Biochemist: This site on antibiotic biosynthesis monooxygenase from Bacillaceae mixes acidic, basic and hydrophobic side chains across helices and strands. How does a nanobody complement such a patchwork?

The target is: MQLQLRLLQANEEKGGELFRSLSKVAKSSREENGCIQYVLHRSLEDEDVYVLYETWTDEEALHNHIQSAHYQTYRSEIEPIVKDRSVYKLEKLGS

The starting nanobody, numbered sequentially, is: QVQLQESGGGLVQAGGSLRLSCAASEHTDSLKIAGWFRQAPGKEREFVAAIFLSLGKTYYADSVKGRFTISRDNAKRTQYLQMSSLKPEDTAVYYCAANDNYDGPYRESDYKYWGQGTQVTVSS

A model of the two together, with the target as the first chain:
């Protein structure tokens, strides 16, 4: 199981555009074989910050996602409108 | 911290071959993607090739497909770019790059670790 958290901060006044692009890619990503979870969140502390929480069955599933047309389209759409983008690989801790 | 060092650049005749090497200093077990980019004079740096280390899958820019081969020797912590059928338009500074997550392979902004570059000059 591959767990990832992606943080994205939009440029000023681009939060709506970022939300629309993230909503599209999330919808398509949930349809992928091997996608367990793909959930979009907005920060309560900063309206321009969005968080994707992703769970994939294995490395191959995550790799296929990154190579998909919907992923590549989303990356192209957000490149001019995102100020900051971070990725964290996660390990679930016990209990 | 991962430090990358390229070697193997130089002057070569059109139609010739050259192999670039990129050695990593440490902590390579966490790496997920190894890649090569290049920058010709007056142009922006562009994607050349990448390999996903665990799965062994390779990706190439259309301009080099069929002529260049990326590979990785994990025991030596070294990635390679074998270049053949070289053309004058392949003249550039070549940079190795690496990432410790699965973001990539095409966008240079996804890569965390970079070498200093090695010059490749292809004469006509």
């Amino acid at each position: 199981m591959q767990l990832q958290l992606r943080l994205l901060q939009a440029n000023e006044e681009k939060g709506g555009e970022l939300f629309r692009s993230l909503s599209k890619v999330a919808k398509s990503s949930r349809e992928e074989n091997g996608c367990i979870q793909y959930v979009l969140h907005r920060s309560l502390e900063d309206e321009d910050v969005y968080v994707l929480y992703e769970t994939w069955t294995d490395e191959e599933a995550l790799h296929n996602h990154i190579q998909s047309a919907h992923y590549q389209t989303y990356r192209s759409e957000i490149e001019p409108i995102v100020k900051d983008r971070s990725v964290y690989k996660l390990e679930k801790l016990g209990s | 911290q991962v430090q990358l060092q390229e070697s193997g650049g130089g002057l070569v005749q059109a139609g010739g071959s050259l192999r670039l090497s990129c050695a990593a200093s440490e902590h390579t077990d966490s790496l997920k993607i190894a890649g090569w980019f290049r920058q010709a004079p007056g142009k922006e740096r562009e994607f050349v090739a990448a390999i996903f280390l665990s799965l062994g899958k390779t990706y190439y820019a259309d301009s080099v497909k069929g002529r260049f081969t990326i590979s990785r020797d994990n025991a030596k912590r070294t990635q390679y770019l074998q270049m053949s059928s070289l053309k004058p338009e392949d003249t550039a500074v070549y940079y190795c790059a690496a990432n410790d997550n699965y973001d990539g392979p095409y966008r240079e902004s996804d890569y965390k670790y970079w070498g200093q570059g090695t010059q490749v000059t292809v004469s006509s």

Structural biologist: The structures and binding outcomes here are all computed, not measured. Each mutant is compared with the template, the best design so far.

Biochemist: What does the nanobody's Asp103 to Tyr do, in CDR3?

Structural biologist: It is predicted to impair binding. Aspartate forms salt bridges with the target's Arg6 and Arg85 and hydrogen-bonds to its Tyr71. The mutant has no reliable pose, plausibly because a bulky neutral ring cannot satisfy those arginines.

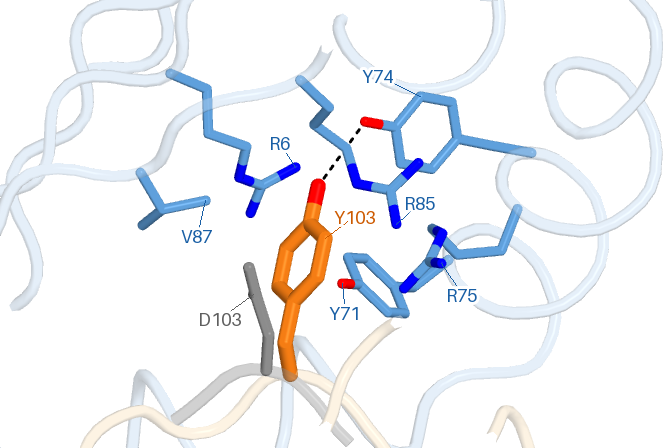
Asp103 to Tyr near Arg6, Tyr71 and Arg85, with the old side chain gray, the new orange and target residues blue. The close-ups each come from a single predicted structure, whose polar contacts are dashed; the discussion ignores those that don't recur across predictions.

Biochemist: And Arg107 to Leu, in the same loop?

Structural biologist: This too is predicted to impair binding. Arginine pairs with the target's Glu79, hydrogen-bonds to Gln72 and Ser76, and lies against Arg75 despite their like charges. Leucine cannot make those polar interactions, and the pose becomes uncertain.

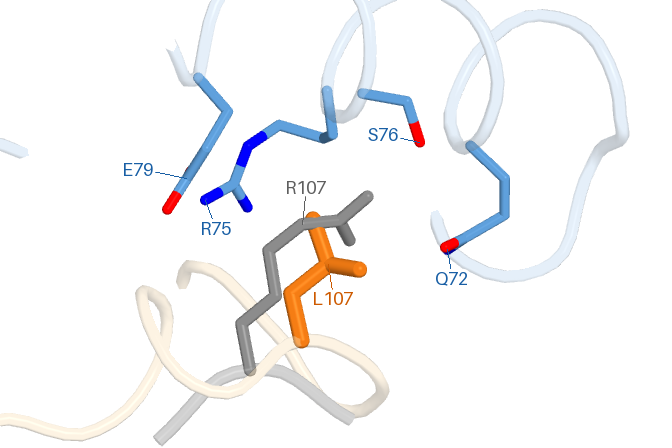
Arg107 to Leu beside target Gln72, Arg75, Ser76 and Glu79.

Biochemist: What about Pro105 to Asn with Arg107 to Gln?

Structural biologist: The pair is predicted to impair binding, again without a dependable pose. Proline only grazes the target's Gln67 but may stiffen CDR3, while glutamine lacks the charge to pair with Glu79.

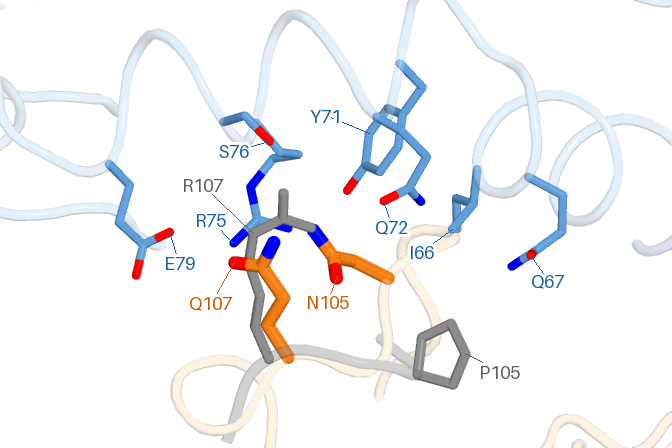
Pro105 to Asn and Arg107 to Gln, overlaid on the earlier pose near target Gln67, Arg75 and Glu79.

Biochemist: Phe52 to Trp in CDR2, with Gly104 to Glu in CDR3?

Structural biologist: These are predicted to improve binding greatly, and become the template. Phenylalanine rests on the target's His63; tryptophan also covers Glu59 and Ile66 and hydrogen-bonds to Glu59. Where glycine merely brushes Ile66, glutamate lies against Tyr71 and forms a salt bridge with Arg75, which the nanobody's Asp103 now reaches too. Either substitution could drive the gain.

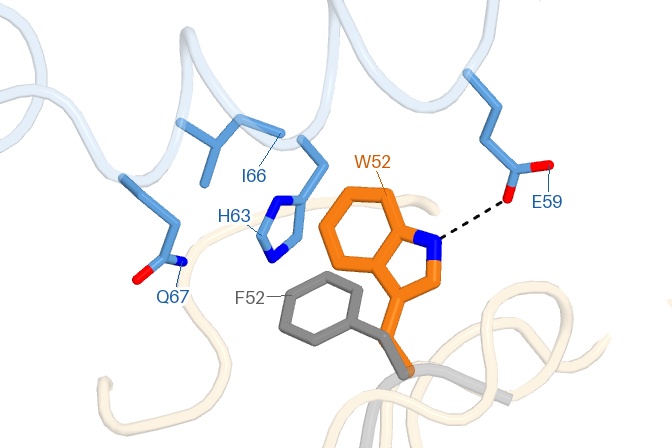
Phe52 to Trp beside target Glu59, His63 and Ile66.

Biochemist: Asn101 to Ile with Arg107 to Ser?

Structural biologist: They are predicted to impair binding severely. Isoleucine keeps asparagine's packing against the target's Val87 but loses the hydrogen bond to its backbone. Serine gives up the links to Ser76 and Glu79, probably being too short as well as uncharged.

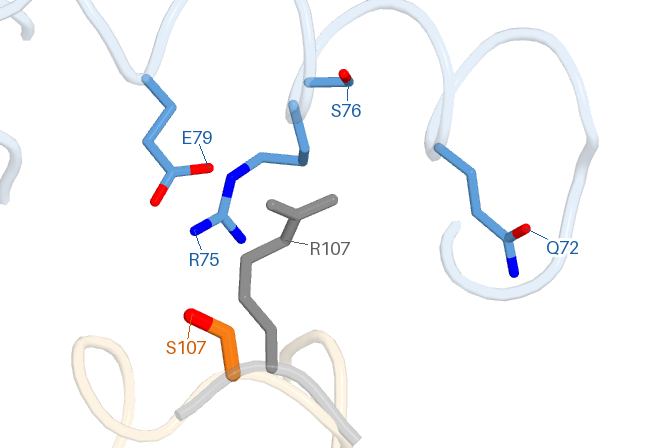
Arg107 to Ser near target Arg75, Ser76 and Glu79.

Biochemist: Lys57 to Tyr in CDR2, plus Tyr102 to Phe and Tyr106 to Val in CDR3?

Structural biologist: This combination is predicted to impair binding. Tyr57 trades a salt bridge with the target's Glu60 for a hydrogen bond. Phe102 loses the hydroxyl's bond to Glu59 but adds contact with Leu62 and Lys89, and Val106 lets go of Gln72. The nanobody's Glu104 also loses packing against Tyr71 and Arg75. No single cause stands out.

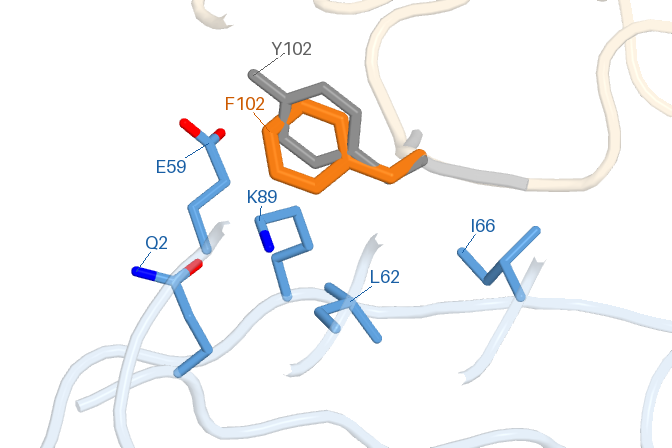
Tyr102 to Phe among target Glu59, Leu62 and Lys89.

Biochemist: Suppose Tyr102 to Phe and Tyr106 to Val come with Asn101 to Tyr instead?

Structural biologist: That set is predicted to improve binding and becomes the template. Tyr101 stays against the target's Val87, without asparagine's backbone bond, and Val106 again leaves Gln72. Phe102 now lies against Gln4 as well as Glu59, Leu62 and Lys89, and its backbone hydrogen-bonds to Gln4. The loop may sit better against the strands, though no substitution earns the credit alone.

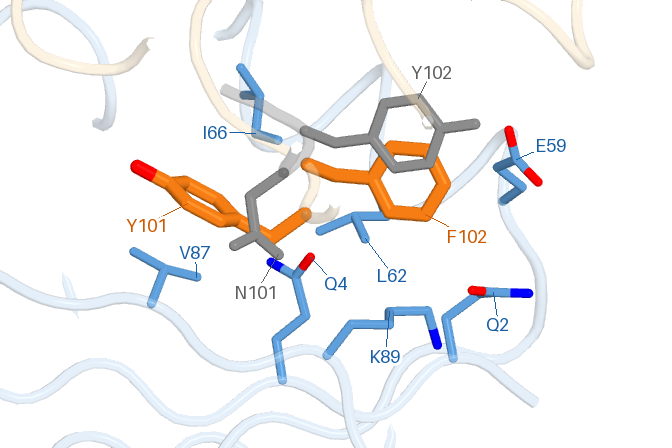
Asn101 to Tyr and Tyr102 to Phe near target Gln4, Leu62, Val87 and Lys89.

Biochemist: Tyr101 to Leu with Asp110 to Ser, both in CDR3?

Structural biologist: The prediction is that they impair binding. Leucine still meets the target's Val87, but serine forfeits aspartate's salt bridges with Arg75 and Arg85. The nanobody's Phe102 also slips off Gln4 and Lys89, suggesting a wider loosening of the loop.

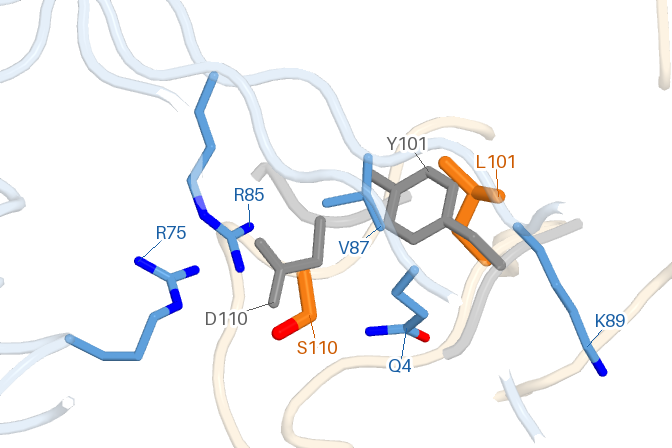
Tyr101 to Leu and Asp110 to Ser near target Arg75, Arg85 and Val87.

Biochemist: Trp52 to Tyr, Ser54 to Asn and Ser109 to Glu?

Structural biologist: Together they are predicted to impair binding sharply. Tyrosine retains the target's His63 but loses Ile66 and Glu59. Asn54 preserves serine's hydrogen bond to Glu59, and position 109 only skims Arg75 either way, so losing the indole seems the likeliest cause.

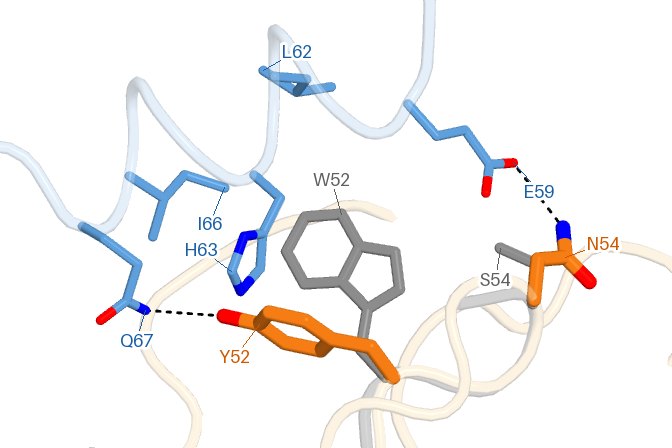
Trp52 to Tyr and Ser54 to Asn beside target Glu59, His63 and Ile66.

Biochemist: Leu55 to Met in CDR2, with Phe102 to Trp and Asp103 to Glu?

Structural biologist: Here the changes are predicted to impair binding heavily. Methionine adds contact with the target's Glu60 and Glu103 keeps aspartate's partners, but Trp102 loses Gln4. Salt bridges from the nanobody's Lys57 to Glu60 and its Glu104 to Arg75 also vanish. Perhaps the larger side chains displace their neighbours.

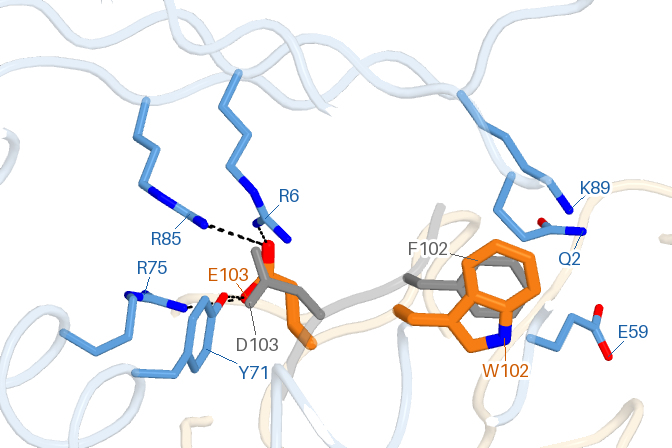
Phe102 to Trp and Asp103 to Glu near target Arg6, Glu59, Arg75 and Arg85.

Biochemist: Leu55 to Thr with Arg107 to Met?

Structural biologist: They are predicted to impair binding greatly, and no trustworthy pose emerges. Threonine offers less surface than leucine to the target's Glu59 and His63, while methionine, though long, has no charge for Glu79. Either could matter.

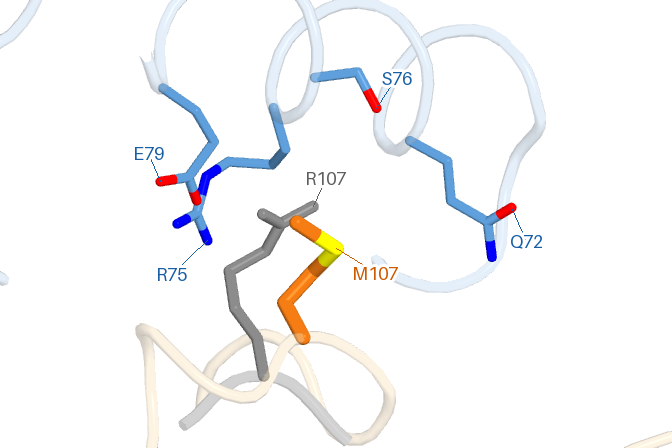
Arg107 to Met near target Arg75 and Glu79.

Biochemist: Asp100 to Glu and Arg107 to Asp, in CDR3?

Structural biologist: This mutant is predicted to impair binding severely, and it docks differently. Position 100 loses its faint touch on the target's Lys89, and Asp107 finds no stable partner. In the template's pose, that acid would probably be repelled by Glu79.

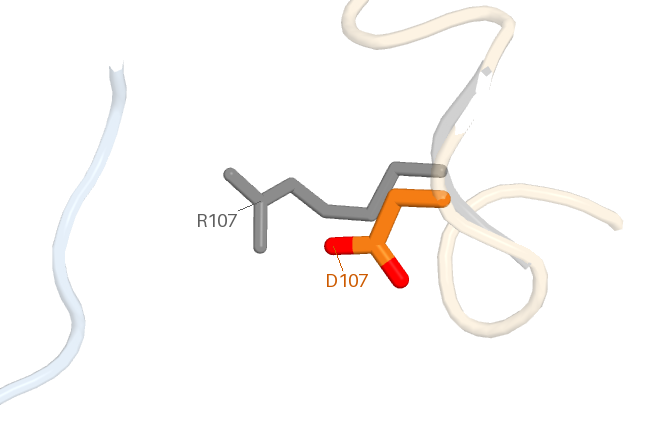
Arg107 to Asp, with the old binder overlaid on the new pose and no target residue close enough to draw.

Biochemist: Asp110 to Gly on its own?

Structural biologist: It is predicted to impair binding. The salt bridges to the target's Arg75 and Arg85 disappear, and the nanobody's Phe102 again leaves Gln4 and Lys89. New hydrogen bonds elsewhere in CDR3 apparently cannot compensate. The parallel with serine suggests that the carboxylate anchors the loop.

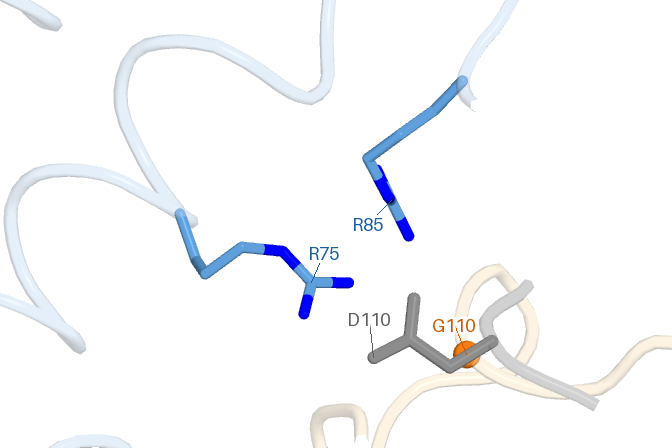
Asp110 to Gly beside target Arg75 and Arg85.

Biochemist: And Lys57 to Tyr on its own?

Structural biologist: That is predicted to improve binding, giving a new template. Lysine pairs with the target's Glu60 and rests on His63; tyrosine hydrogen-bonds to Glu60 and lies against both. The broader contact seems to outweigh the lost charge. Its earlier combination, on another template, did not reveal this benefit.

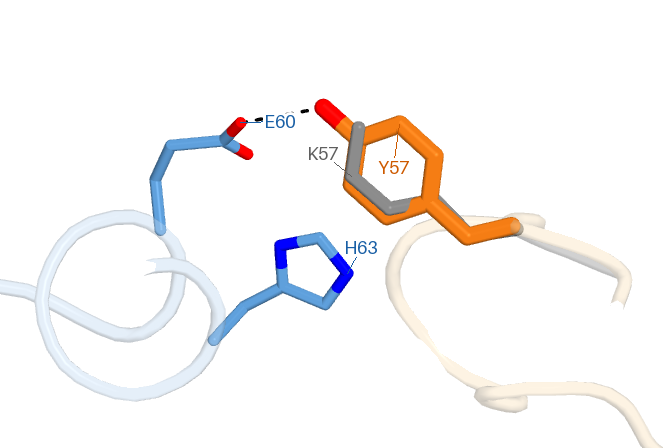
Lys57 to Tyr beside target Glu60 and His63.

Biochemist: Leu55 to Ile with Phe102 to Leu?

Structural biologist: These are predicted to impair binding substantially. Isoleucine keeps the target's His63 but loses Glu59, as does the nanobody's nearby Trp52. Leu102 holds Glu59 and Leu62 without reaching Gln4 or Lys89. Shape appears to matter beyond hydrophobicity.

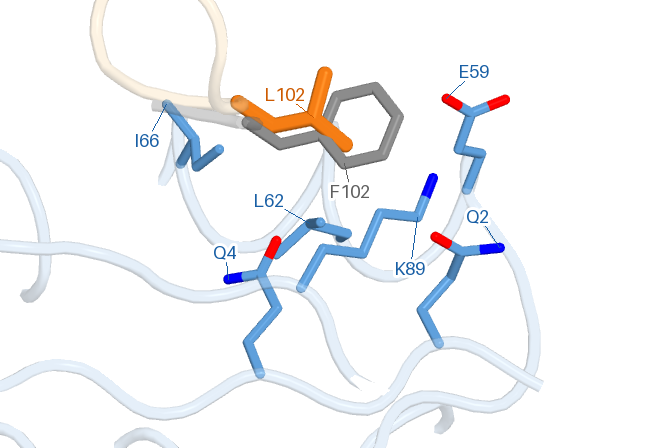
Phe102 to Leu among target Gln4, Glu59, Leu62 and Lys89.

Biochemist: Leu55 to Phe?

Structural biologist: By itself it is predicted to impair binding greatly. Leucine fits against the target's Glu59 and His63, whereas the mutant has no well-defined pose. The rigid ring may not fit there.

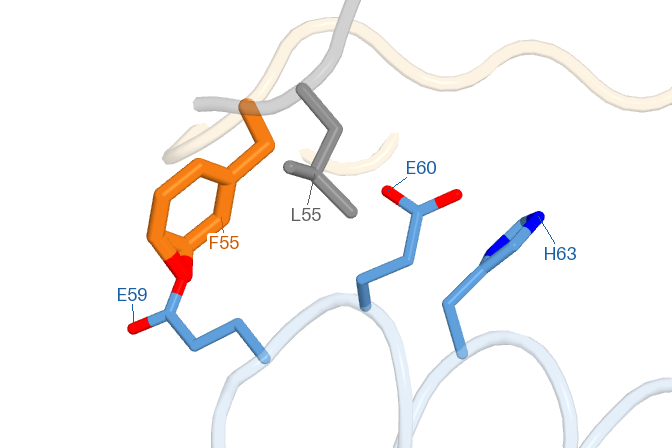
Leu55 to Phe near target Glu59, Glu60 and His63.

Biochemist: Tyr59 to Phe in CDR2, with Phe102 to Met and Asp110 to Gly?

Structural biologist: The trio is predicted to impair binding markedly. Phe59 lacks the hydroxyl that bonds to the target's His63 and touches Gln67 instead. Met102 misses Gln4 and Lys89, Gly110 abandons Arg75 and Arg85, and the nanobody's Arg107 loses Glu79. The damage is probably shared.

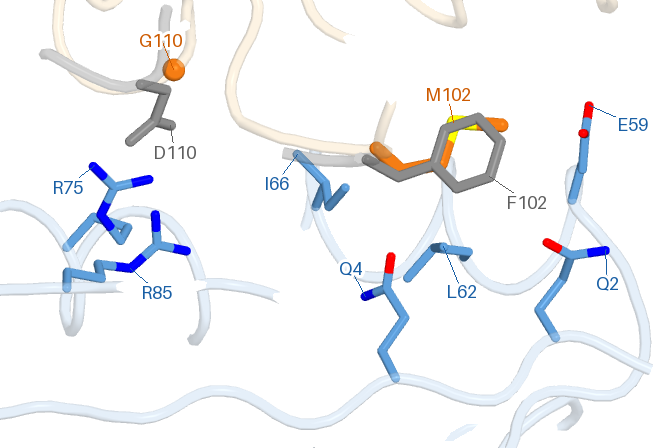
Phe102 to Met and Asp110 to Gly near target Gln4, Leu62, Arg75 and Arg85.

Biochemist: Asp103 to His with Arg107 to Tyr?

Structural biologist: They are predicted to impair binding strongly. Histidine loses the target's Arg6, Arg75, Arg85 and Tyr71, just brushing Ile66. Tyrosine still leans on Arg75 but drops Glu79. Rings seem poor replacements for these complementary charges.

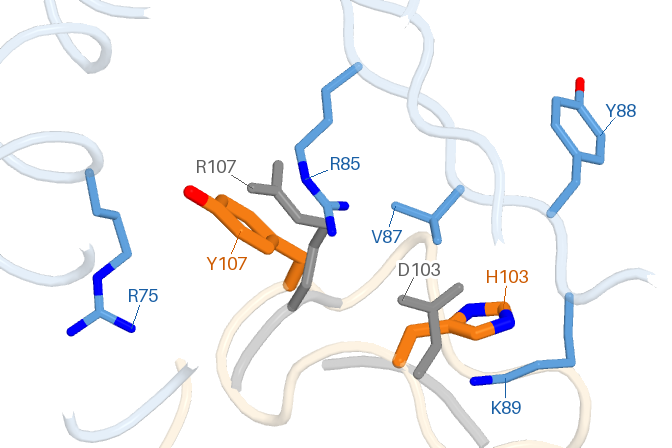
Asp103 to His and Arg107 to Tyr, with the old binder overlaid on the new pose near target Arg75 and Arg85.

Biochemist: Which design comes out best?

Structural biologist: The template carrying Trp52, Tyr57, Tyr101, Phe102, Glu104 and Val106. It is predicted to bind far better than the start, with moderate confidence in the modelled interface.

Its sequence is: QVQLQESGGGLVQAGGSLRLSCAASEHTDSLKIAGWFRQAPGKEREFVAAIWLSLGYTYYADSVKGRFTISRDNAKRTQYLQMSSLKPEDTAVYYCAANDYFDEPVRESDYKYWGQGTQVTVSS

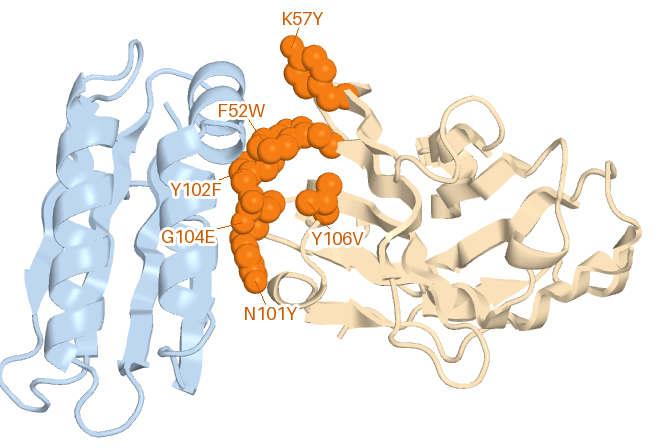
The final complex, target pale blue and nanobody pale orange, with side chains that differ from the start as orange spheres.

Biochemist: So what does this target want from a binder?

Structural biologist: The predictions favor acids at nanobody positions 103, 104 and 110, facing the target's cluster of Arg6, Arg75 and Arg85, and arginine at 107 reaching Glu79. Along the target's helix from Glu59 to Ile66, they favor aromatics that both pack and hydrogen-bond, the nanobody's Trp52, Tyr57 and Tyr59, alongside its Ser54 and Leu55. Toward the strands, they favor Tyr101 against the target's Val87 and Phe102 spanning Gln4, Leu62 and Lys89, although several of these preferences rest on combined substitutions. They argue against removing the charges at 103, 107 or 110, shrinking Trp52, or reshaping Leu55 or Phe102, even with other hydrophobic side chains.